# Side-chain substitutions in a minibinder against a dinitrogenase iron-molybdenum cofactor protein

The target is a protein from Anaerotignum annotated as dinitrogenase iron-molybdenum cofactor, and the sequence used here may represent one domain of it. The site combines a partly hydrophobic helical face with neighboring loops rich in small and polar residues.

Target sequence: MKIAIAVEQKTVSAHFGKCPEFLIADIKGGKLIQSETLLIPKHSPGSVPELLHSKKIQRILCGGMGTTAAAFFHTYGIQVITGVTGDVNQALNAFMNGTLLANGPSFCTPGSKGC

Starting minibinder, 75 residues: QRYRELFKNEEFRGEFIRLYIEYIRRHKAERGPPSDADYRRFFRLAVREVARKYGLSSEEAAALAKLFAEDMFDQ

Computed backbone of the complex, before any changes:
């Protein structure tokens, strides 16, 4: 399984649309096989979902994400997991161990309260 | 405003996203990875094309494209 974690300053980013990097982790049998840091110096509309799809990502973990971005991931068949916080390595370990505490899919629109 | 309802409409959003993805796919096959300018152009083109099918004016299409872009970047 290959996943992406939105990263800002070594923590899980609260804002998918603005995060400067992703940790791409290839996981098999509950173990990390390899990982890669993907830097995003500039977010173009739709570019990150397309890029992550091209890297065969199956799940994306972040703190929050808007509904348009989530719809792109849904169209690509990528599961969105929001409500993830804290240290990136701890979140990765919790994901691999099945102990990750997170909310299911969460969508925000412009003008909506609370994302 | 009618375009605000279309922004919330799943079928409309899906049509826009699929068209945008097709623009990107064709570009990659012919020219390789899109530039930032390519992504922005295809985003605007896809929104405008689907908005026109739904009878929106150029001004309404521009406003709708802005809504989609803001939603992608604000969260």
């Amino acid at each position: 399984m290959k996943i992406a974690i939105a990263v800002e300053q070594k923590t899980v980013s609260a804002h998918f649309g603005k995060c400067p990097e992703f940790l791409i982790a290839d996981i098999k049998g509950g173990k990390l096989i390899q990982s890669e840091t993907l830097l995003i110096p500039k977010h173009s509309p739709g570019s990150v979902p397309e890029l992550l799809h091209s890297k065969k990502i199956q799940r994306i973990l972040c703190g929050g994400m808007g509904t348009t971005a989530a719809a792109f991931f849904h169209t690509y068949g990528i599961q969105v997991i929001t409500g993830v916080t804290g240290d990136v390595n701890q979140a990765l370990n919790a994901f691999m161990n099945g102990t990750l505490l997170a909310n299911g899919p969460s969508f925000c629109t412009p003008g909506s309260k609370g994302c | 405003q009618r375009y605000r309802e279309l922004f919330k409409n799943e079928e409309f959003r899906g049509e826009f996203i699929r068209l945008y993805i097709e623009y990107i796919r064709r570009h990659k096959a012919e020219r390789g990875p899109p530039s930032d300018a390519d992504y922005r152009r295809f985003f605007r083109l896809a929104v405008r094309e689907v908005a026109r099918k739904y009878g929106l004016s150029s001004e309404e299409a521009a406003a709708l494209a802005k809504l989609f872009a803001e939603d992608m970047f604000d969260q």

Every structure and outcome below reflects how a predictive model sees the interface, and none is a laboratory measurement.

In the starting complex, binder helix 2 lies against target A71, F72, T75 and Y76 and reaches target E50. Helix 3 follows the target loop around K42 to P45, while helix 4 and the C-terminus cover target P45 and the stretch from M65 to A69. Each variant makes one substitution in the parent sequence, meaning the best design so far, and is compared with it. The parent changes only where stated.

## The binder's C-terminus

Q75→M gives a poorer predicted binder. Binder Q75 forms backbone hydrogen bonds with target F16 and G17 and rests against target M65 and G66, whereas methionine finds no stable partner. Methionine has the same backbone groups, so the polar side chain may help hold the terminus where those bonds can form.

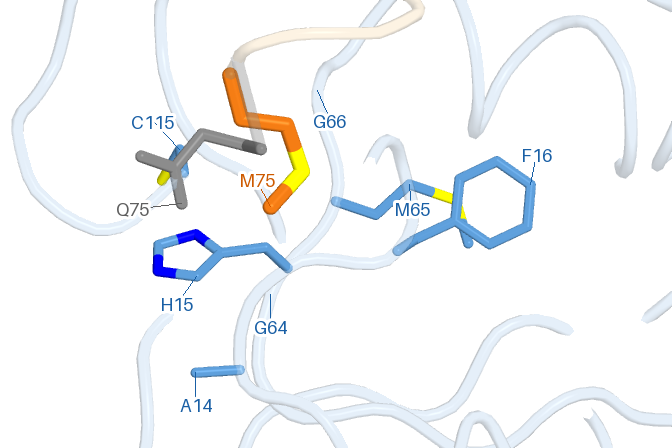
Q75→M near target H15, F16, M65 and G66, with the old side chain in gray, the new one in orange and target residues in blue. In every panel, a dashed line is a polar contact in that particular model; only those that persist from model to model count as bonds in the text.

Q75→I also underperforms in silico. The branched isoleucine keeps none of the glutamine's contacts with the target loops. Two differently shaped hydrophobic residues thus both disengage, which suggests that polarity suits this end of the binder.

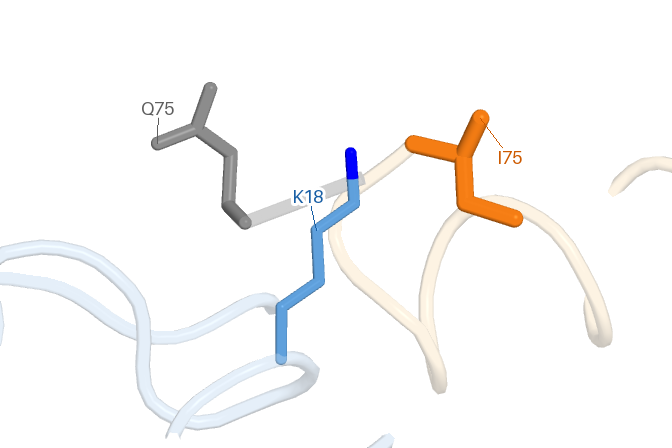
Q75→I near target K18, with the parent overlaid on the new pose.

## Helix 2 and the target's helical face

R13→M is predicted to be strongly advantageous, and this variant becomes the parent sequence. Binder R13 lies against target A71, while methionine settles on target T68. Binder F16 also reaches T68 and binder M72 gains target P49, although a few contacts lapse, including a hydrogen bond from binder D71 to target T67. A long, uncharged side chain plausibly suits the methyl groups of this threonine and alanine patch better than arginine does.

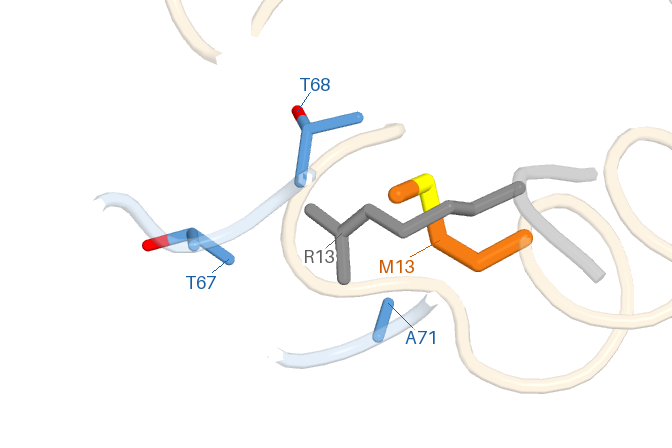
R13→M with target T67, T68 and A71.

With M13→V, the design is a poorer predicted binder. Valine gives up target T68 and only grazes target A71, and binder F16 comes away from target T68 and F72. Hydrophobicity alone seems insufficient here: valine lacks methionine's reach, and its β-branching is less compatible with a helix.

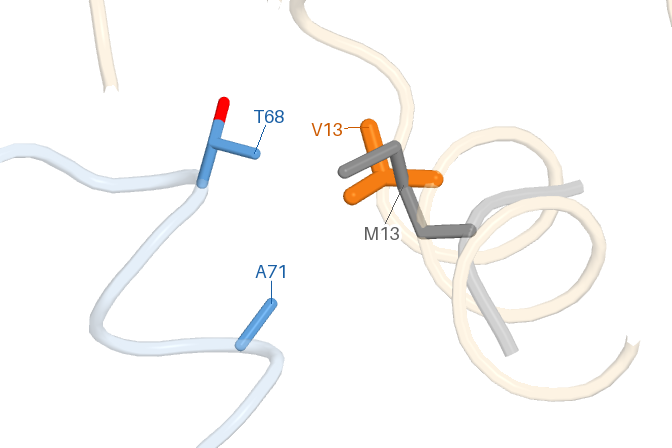
M13→V with target T68 and A71.

K28→F underperforms by a wide margin in silico. Binder K28 forms a salt bridge with target E50, and phenylalanine replaces it with no lasting contact. The hydrogen bond from binder Y39 to E50 disappears too. The likely cost is that a target carboxylate loses these polar partners and gets nothing in return.

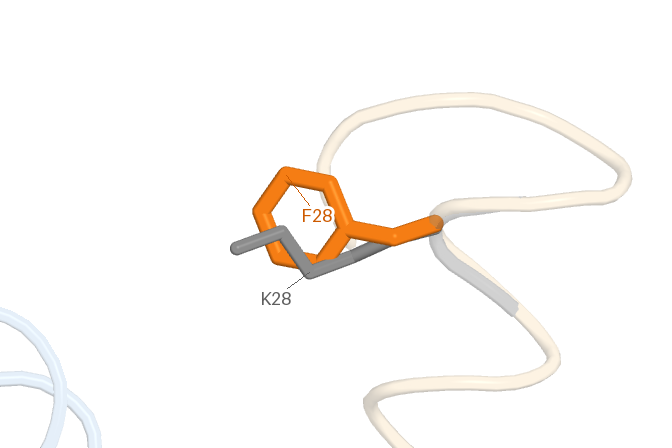
K28→F, with the parent overlaid on the new pose and no target residue close enough to draw.

## Helices 2 to 4 around the target's loops and helical face

F68→D is predicted to be severely damaging. Binder F68 only brushes target T68, yet with aspartate, which makes no steady contact, the binder shifts on the target and its F16 leaves target T68 and F72. So light a direct contact hardly explains the result. The ring may instead support the packing of the binder's own helices, which a small charged residue would do poorly.

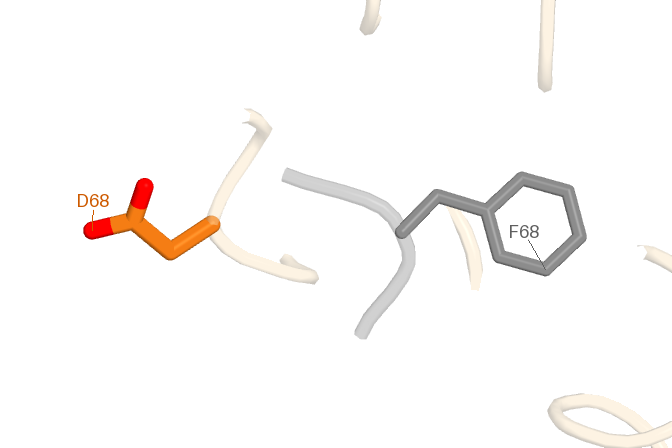
F68→D, with the parent overlaid on the new pose and no target residue within drawing range.

F16→I yields a much poorer predicted binder. The ring of binder F16 spans target T68 and F72, and isoleucine holds neither. The binder moves, picking up target T109 and P110 while its I24 leaves target E50. Keeping the position hydrophobic is apparently not enough to preserve the arrangement.

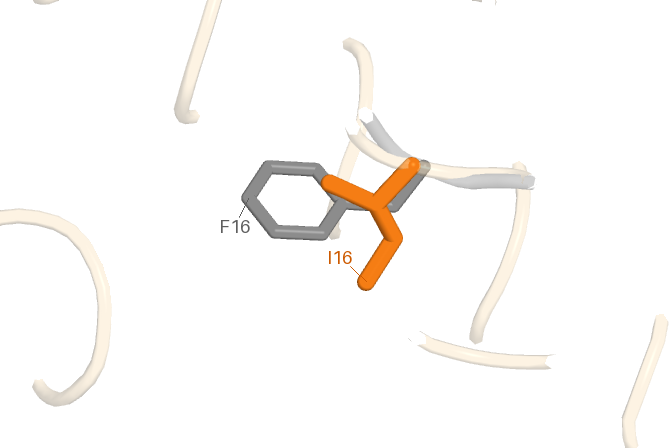
F16→I, with the parent overlaid on the new pose and no target residue near enough to show.

The D36→W variant greatly underperforms the parent in silico. Binder D36 sits against target K42 and hydrogen-bonds to target S44. Tryptophan spreads over K42, H43 and S44 without that bond, and the pose changes, drawing binder D71 toward target P110 and G111. Covering more of this polar loop does not appear to compensate for replacing a small acid with a bulky neutral ring.

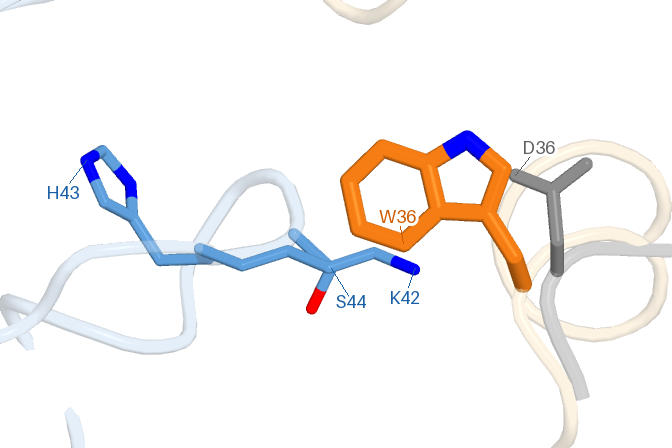
D36→W with target K42, H43 and S44, the parent overlaid on the new pose.

For F73→A, the prediction is one of severe damage. Binder F73 lies across target K18, H43, S44 and P45, whereas alanine makes only glancing contact with target G17. Little else changes, so the loss probably reflects the ring's own packing against the loop.

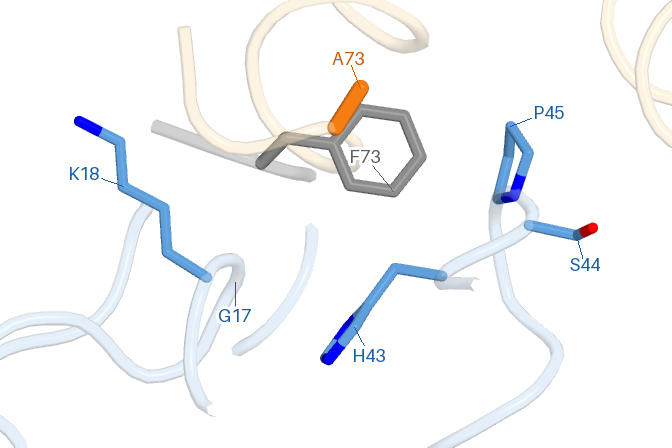
F73→A with target G17, K18, H43, S44 and P45.

F16→A is a far poorer predicted binder. Like isoleucine, alanine loses target T68 and F72 and displaces the binder, separating its I24 from target E50 and its D36 from target K42. Together, the two substitutions suggest that the aromatic ring helps set the pose, either directly or by bracing the binder's fold.

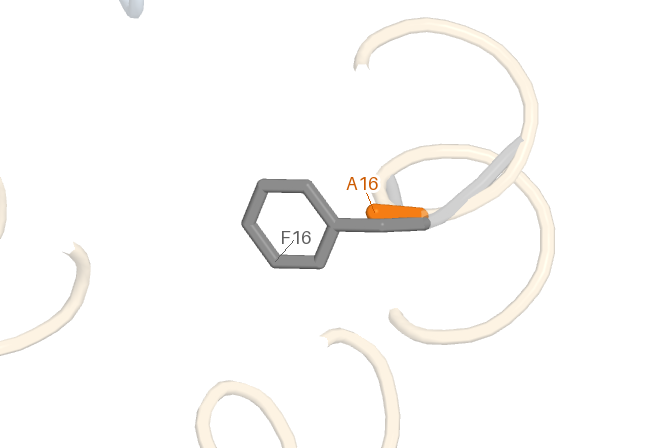
F16→A, with the parent overlaid on the new pose and no target residue close enough to appear.

I17→F is predicted to be highly damaging. Binder I17 fits among target A71, F72 and T75, but with phenylalanine the binder cannot be placed reliably, so its new contacts are unknown. One reasonable inference is that the ring is too large for a space that isoleucine already fills.

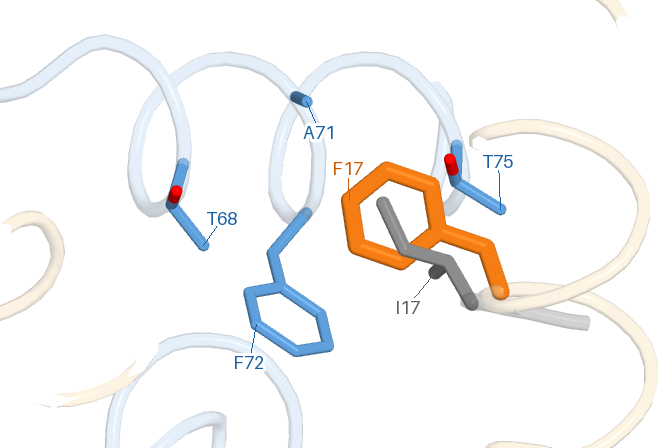
I17→F with target T68, A71, F72 and T75.

In silico, D36→Y underperforms heavily. Tyrosine still touches target K42 but lacks the aspartate's hydrogen bond to target S44, and binder D71 loses its packing against target G66. As with tryptophan, a neutral aromatic residue seems a poor replacement for an acid beside the target's lysine.

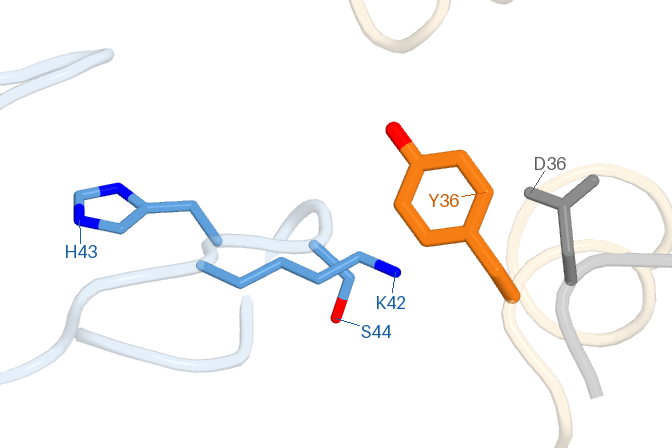
D36→Y with target K42, H43 and S44, the parent overlaid on the new pose.

F73→W makes a much poorer predicted binder. Despite its larger surface, tryptophan retains only target P45 and loses target K18, H43 and S44. Taken with the alanine variant, this points to a site that matches the size and shape of phenylalanine.

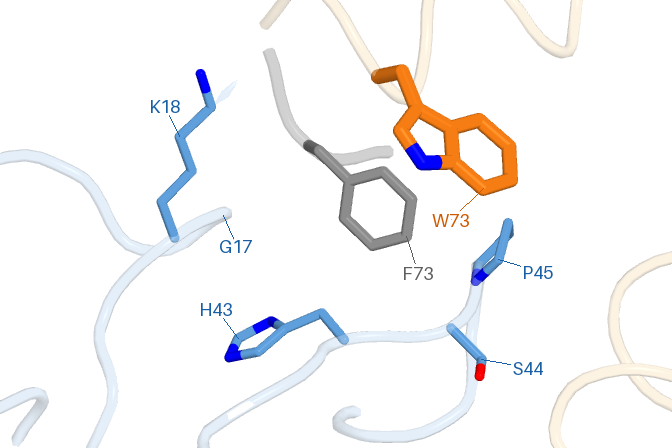
F73→W with target G17, K18, H43, S44 and P45.

F43→Y is predicted to be very damaging. Both rings contact target P45 and F72, so the local contacts do not explain the result. Elsewhere, binder F16 leaves target T68 and binder D71 leaves target G66. The added hydroxyl may be costly to bury, although this is conjecture.

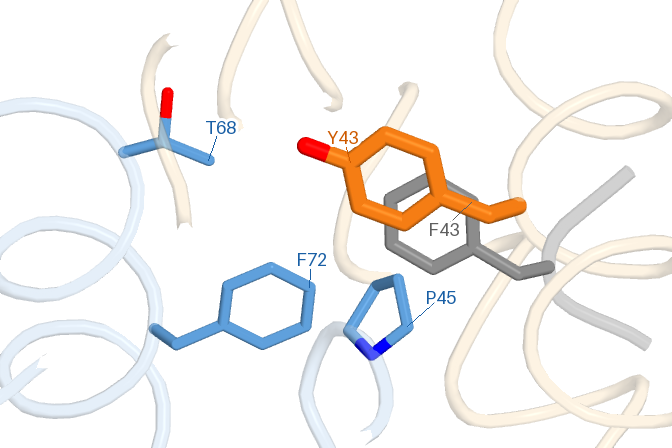
F43→Y with target P45, T68 and F72.

M72→T underperforms the parent in silico. Binder M72 reaches target P49, T68, A69 and F72 in the middle of the site, while threonine touches only target P45 and the binder repositions. A short, polar, branched side chain probably cannot fill the space that flexible methionine occupies.

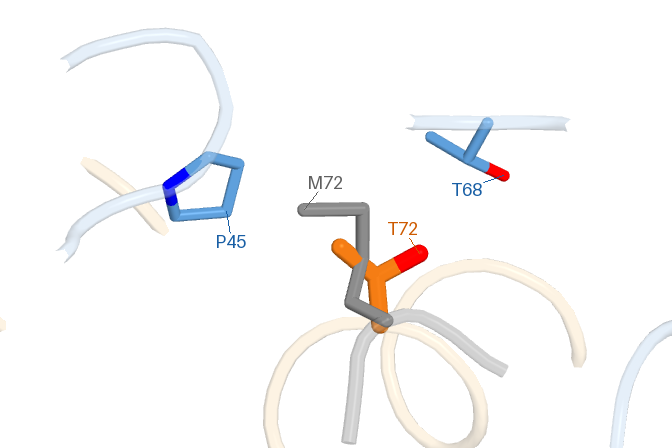
M72→T with target P45 and T68, the parent overlaid on the new pose.

## Along the target loop from K42 to G46

Y20→Q outperforms the parent in silico and is carried forward alongside M13. Glutamine keeps the tyrosine's hydrogen bond to the backbone of target P45 and its contact with target F72, giving up target G46. Helix 2 adjusts around it: binder M13 moves from target T68 to A71, binder I21 gains target T75, and binder K28 packs against target E50. The slimmer donor may let the helix seat more comfortably. Binder F16 loses its target contacts even as the design improves, which hints that its importance lies partly within the binder.

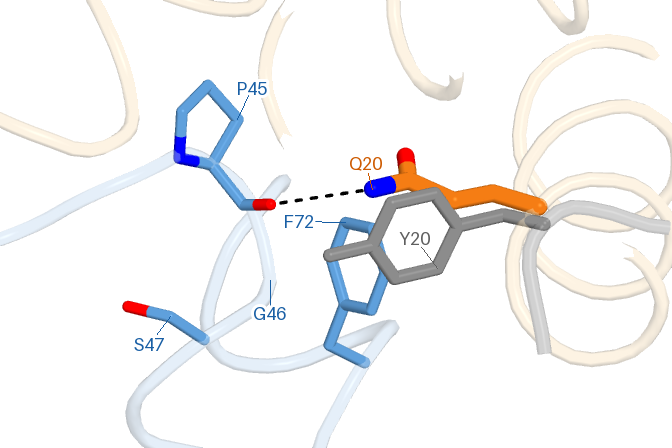
Y20→Q with target P45, G46, S47 and F72.

D36→E gives a better predicted binder and joins the parent sequence. In the Q20 background, binder D36 has a salt bridge with target K42 and a hydrogen bond to target S44, whereas glutamate simply rests against K42. Binder M13 regains target T68, but binder Q20 loses its bond to target P45. These contacts do not readily account for the gain. Possibly the longer acid keeps a negative charge near the lysine while allowing easier spacing.

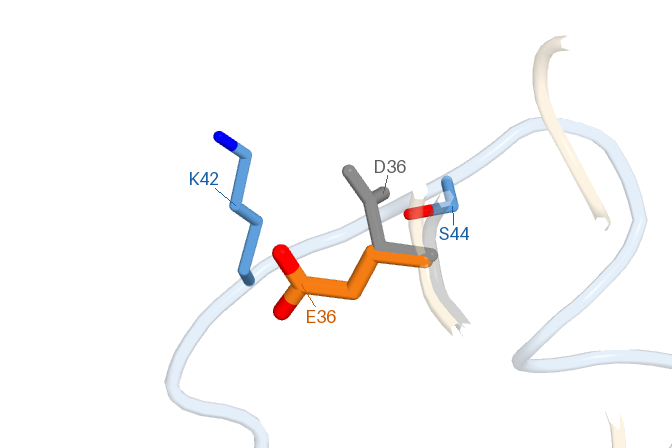
D36→E with target K42 and S44.

E36→Q is predicted to be damaging. Glutamine stays against target K42 and adds a hydrogen bond to target S44, and binder Q20 recovers its bond to target P45, while binder I21 and Y39 lose some packing. Because the two side chains are nearly the same size, the comparison suggests that negative charge matters more here than the added hydrogen bonds.

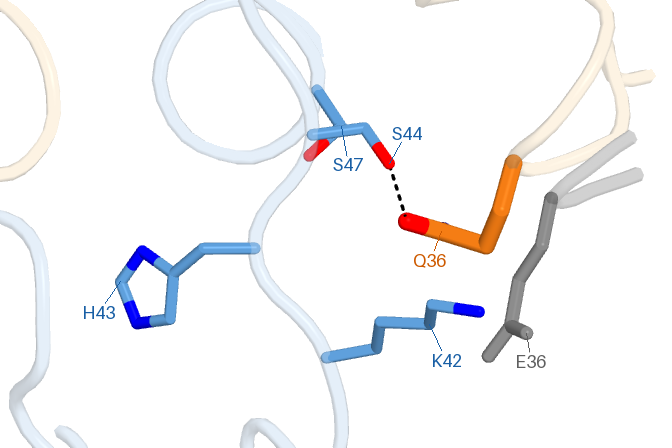
E36→Q with target K42, H43, S44 and S47.

The F73→E variant is a poorer predicted binder. Binder F73 covers target H43, S44 and P45 in this parent, and glutamate scarcely reaches target K18. A possible attraction to that lysine seems unable to replace the fitted ring, in line with the other substitutions at this position.

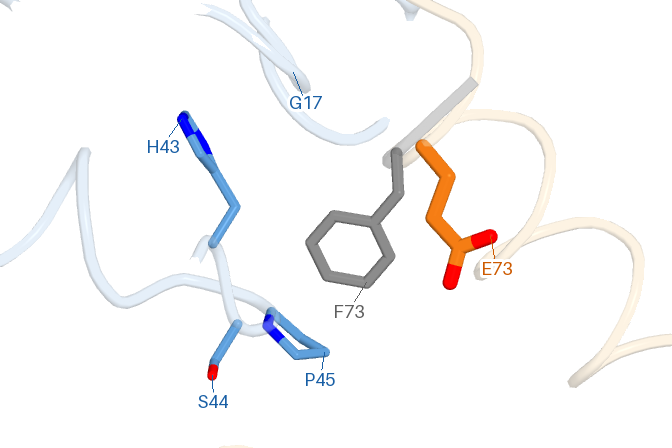
F73→E with target G17, H43, S44 and P45.

## The whole interface

The best design overall carries R13→M, Y20→Q and D36→E, and it is a far better predicted binder than the starting sequence, with a confidently modelled interface.

Final sequence: QRYRELFKNEEFMGEFIRLQIEYIRRHKAERGPPSEADYRRFFRLAVREVARKYGLSSEEAAALAKLFAEDMFDQ

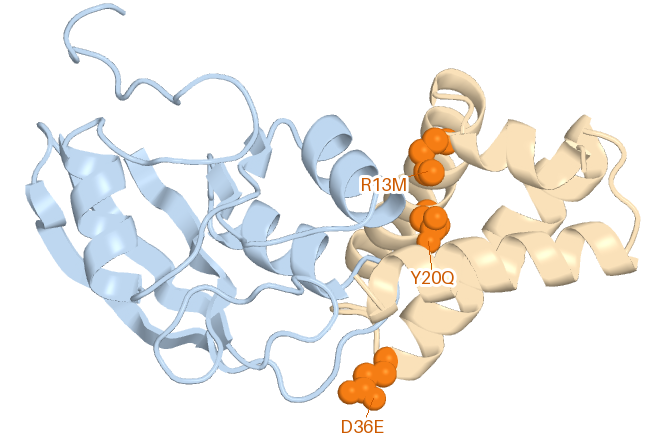
The final complex, with the target in pale blue, the binder in pale orange and side chains that differ from the start as orange spheres.

On the target's helical face, the predictions favor nonpolar side chains of well-matched size: a long, flexible methionine at binder position 13 against target T68 and A71, and isoleucine at 17 among target A71, F72 and T75. Glutamine is preferred to tyrosine at binder position 20, beside target F72. Around target P45, they favor methionine at binder position 72 and phenylalanine at 43 and 73. Binder F16 and F68 are worth keeping despite little direct contact in the final model, perhaps as structural supports.

At the polar edges, the predictions favor complementary charges, with binder K28 opposite target E50 and an acid, preferably glutamate, at binder position 36 beside target K42. Binder Q75 supplies a backbone hydrogen bond to target F16. Binder D71 hydrogen-bonds to target T67 and T68, and binder Y39 lies along target S44 to S47 and E50, though neither was varied.

The changes to avoid, by these predictions, are aromatic residues at the charged binder positions 28 and 36, a hydrophobic residue at 75, larger side chains at 17, 43 or 73, and smaller ones at 13, 16, 68, 72 or 73.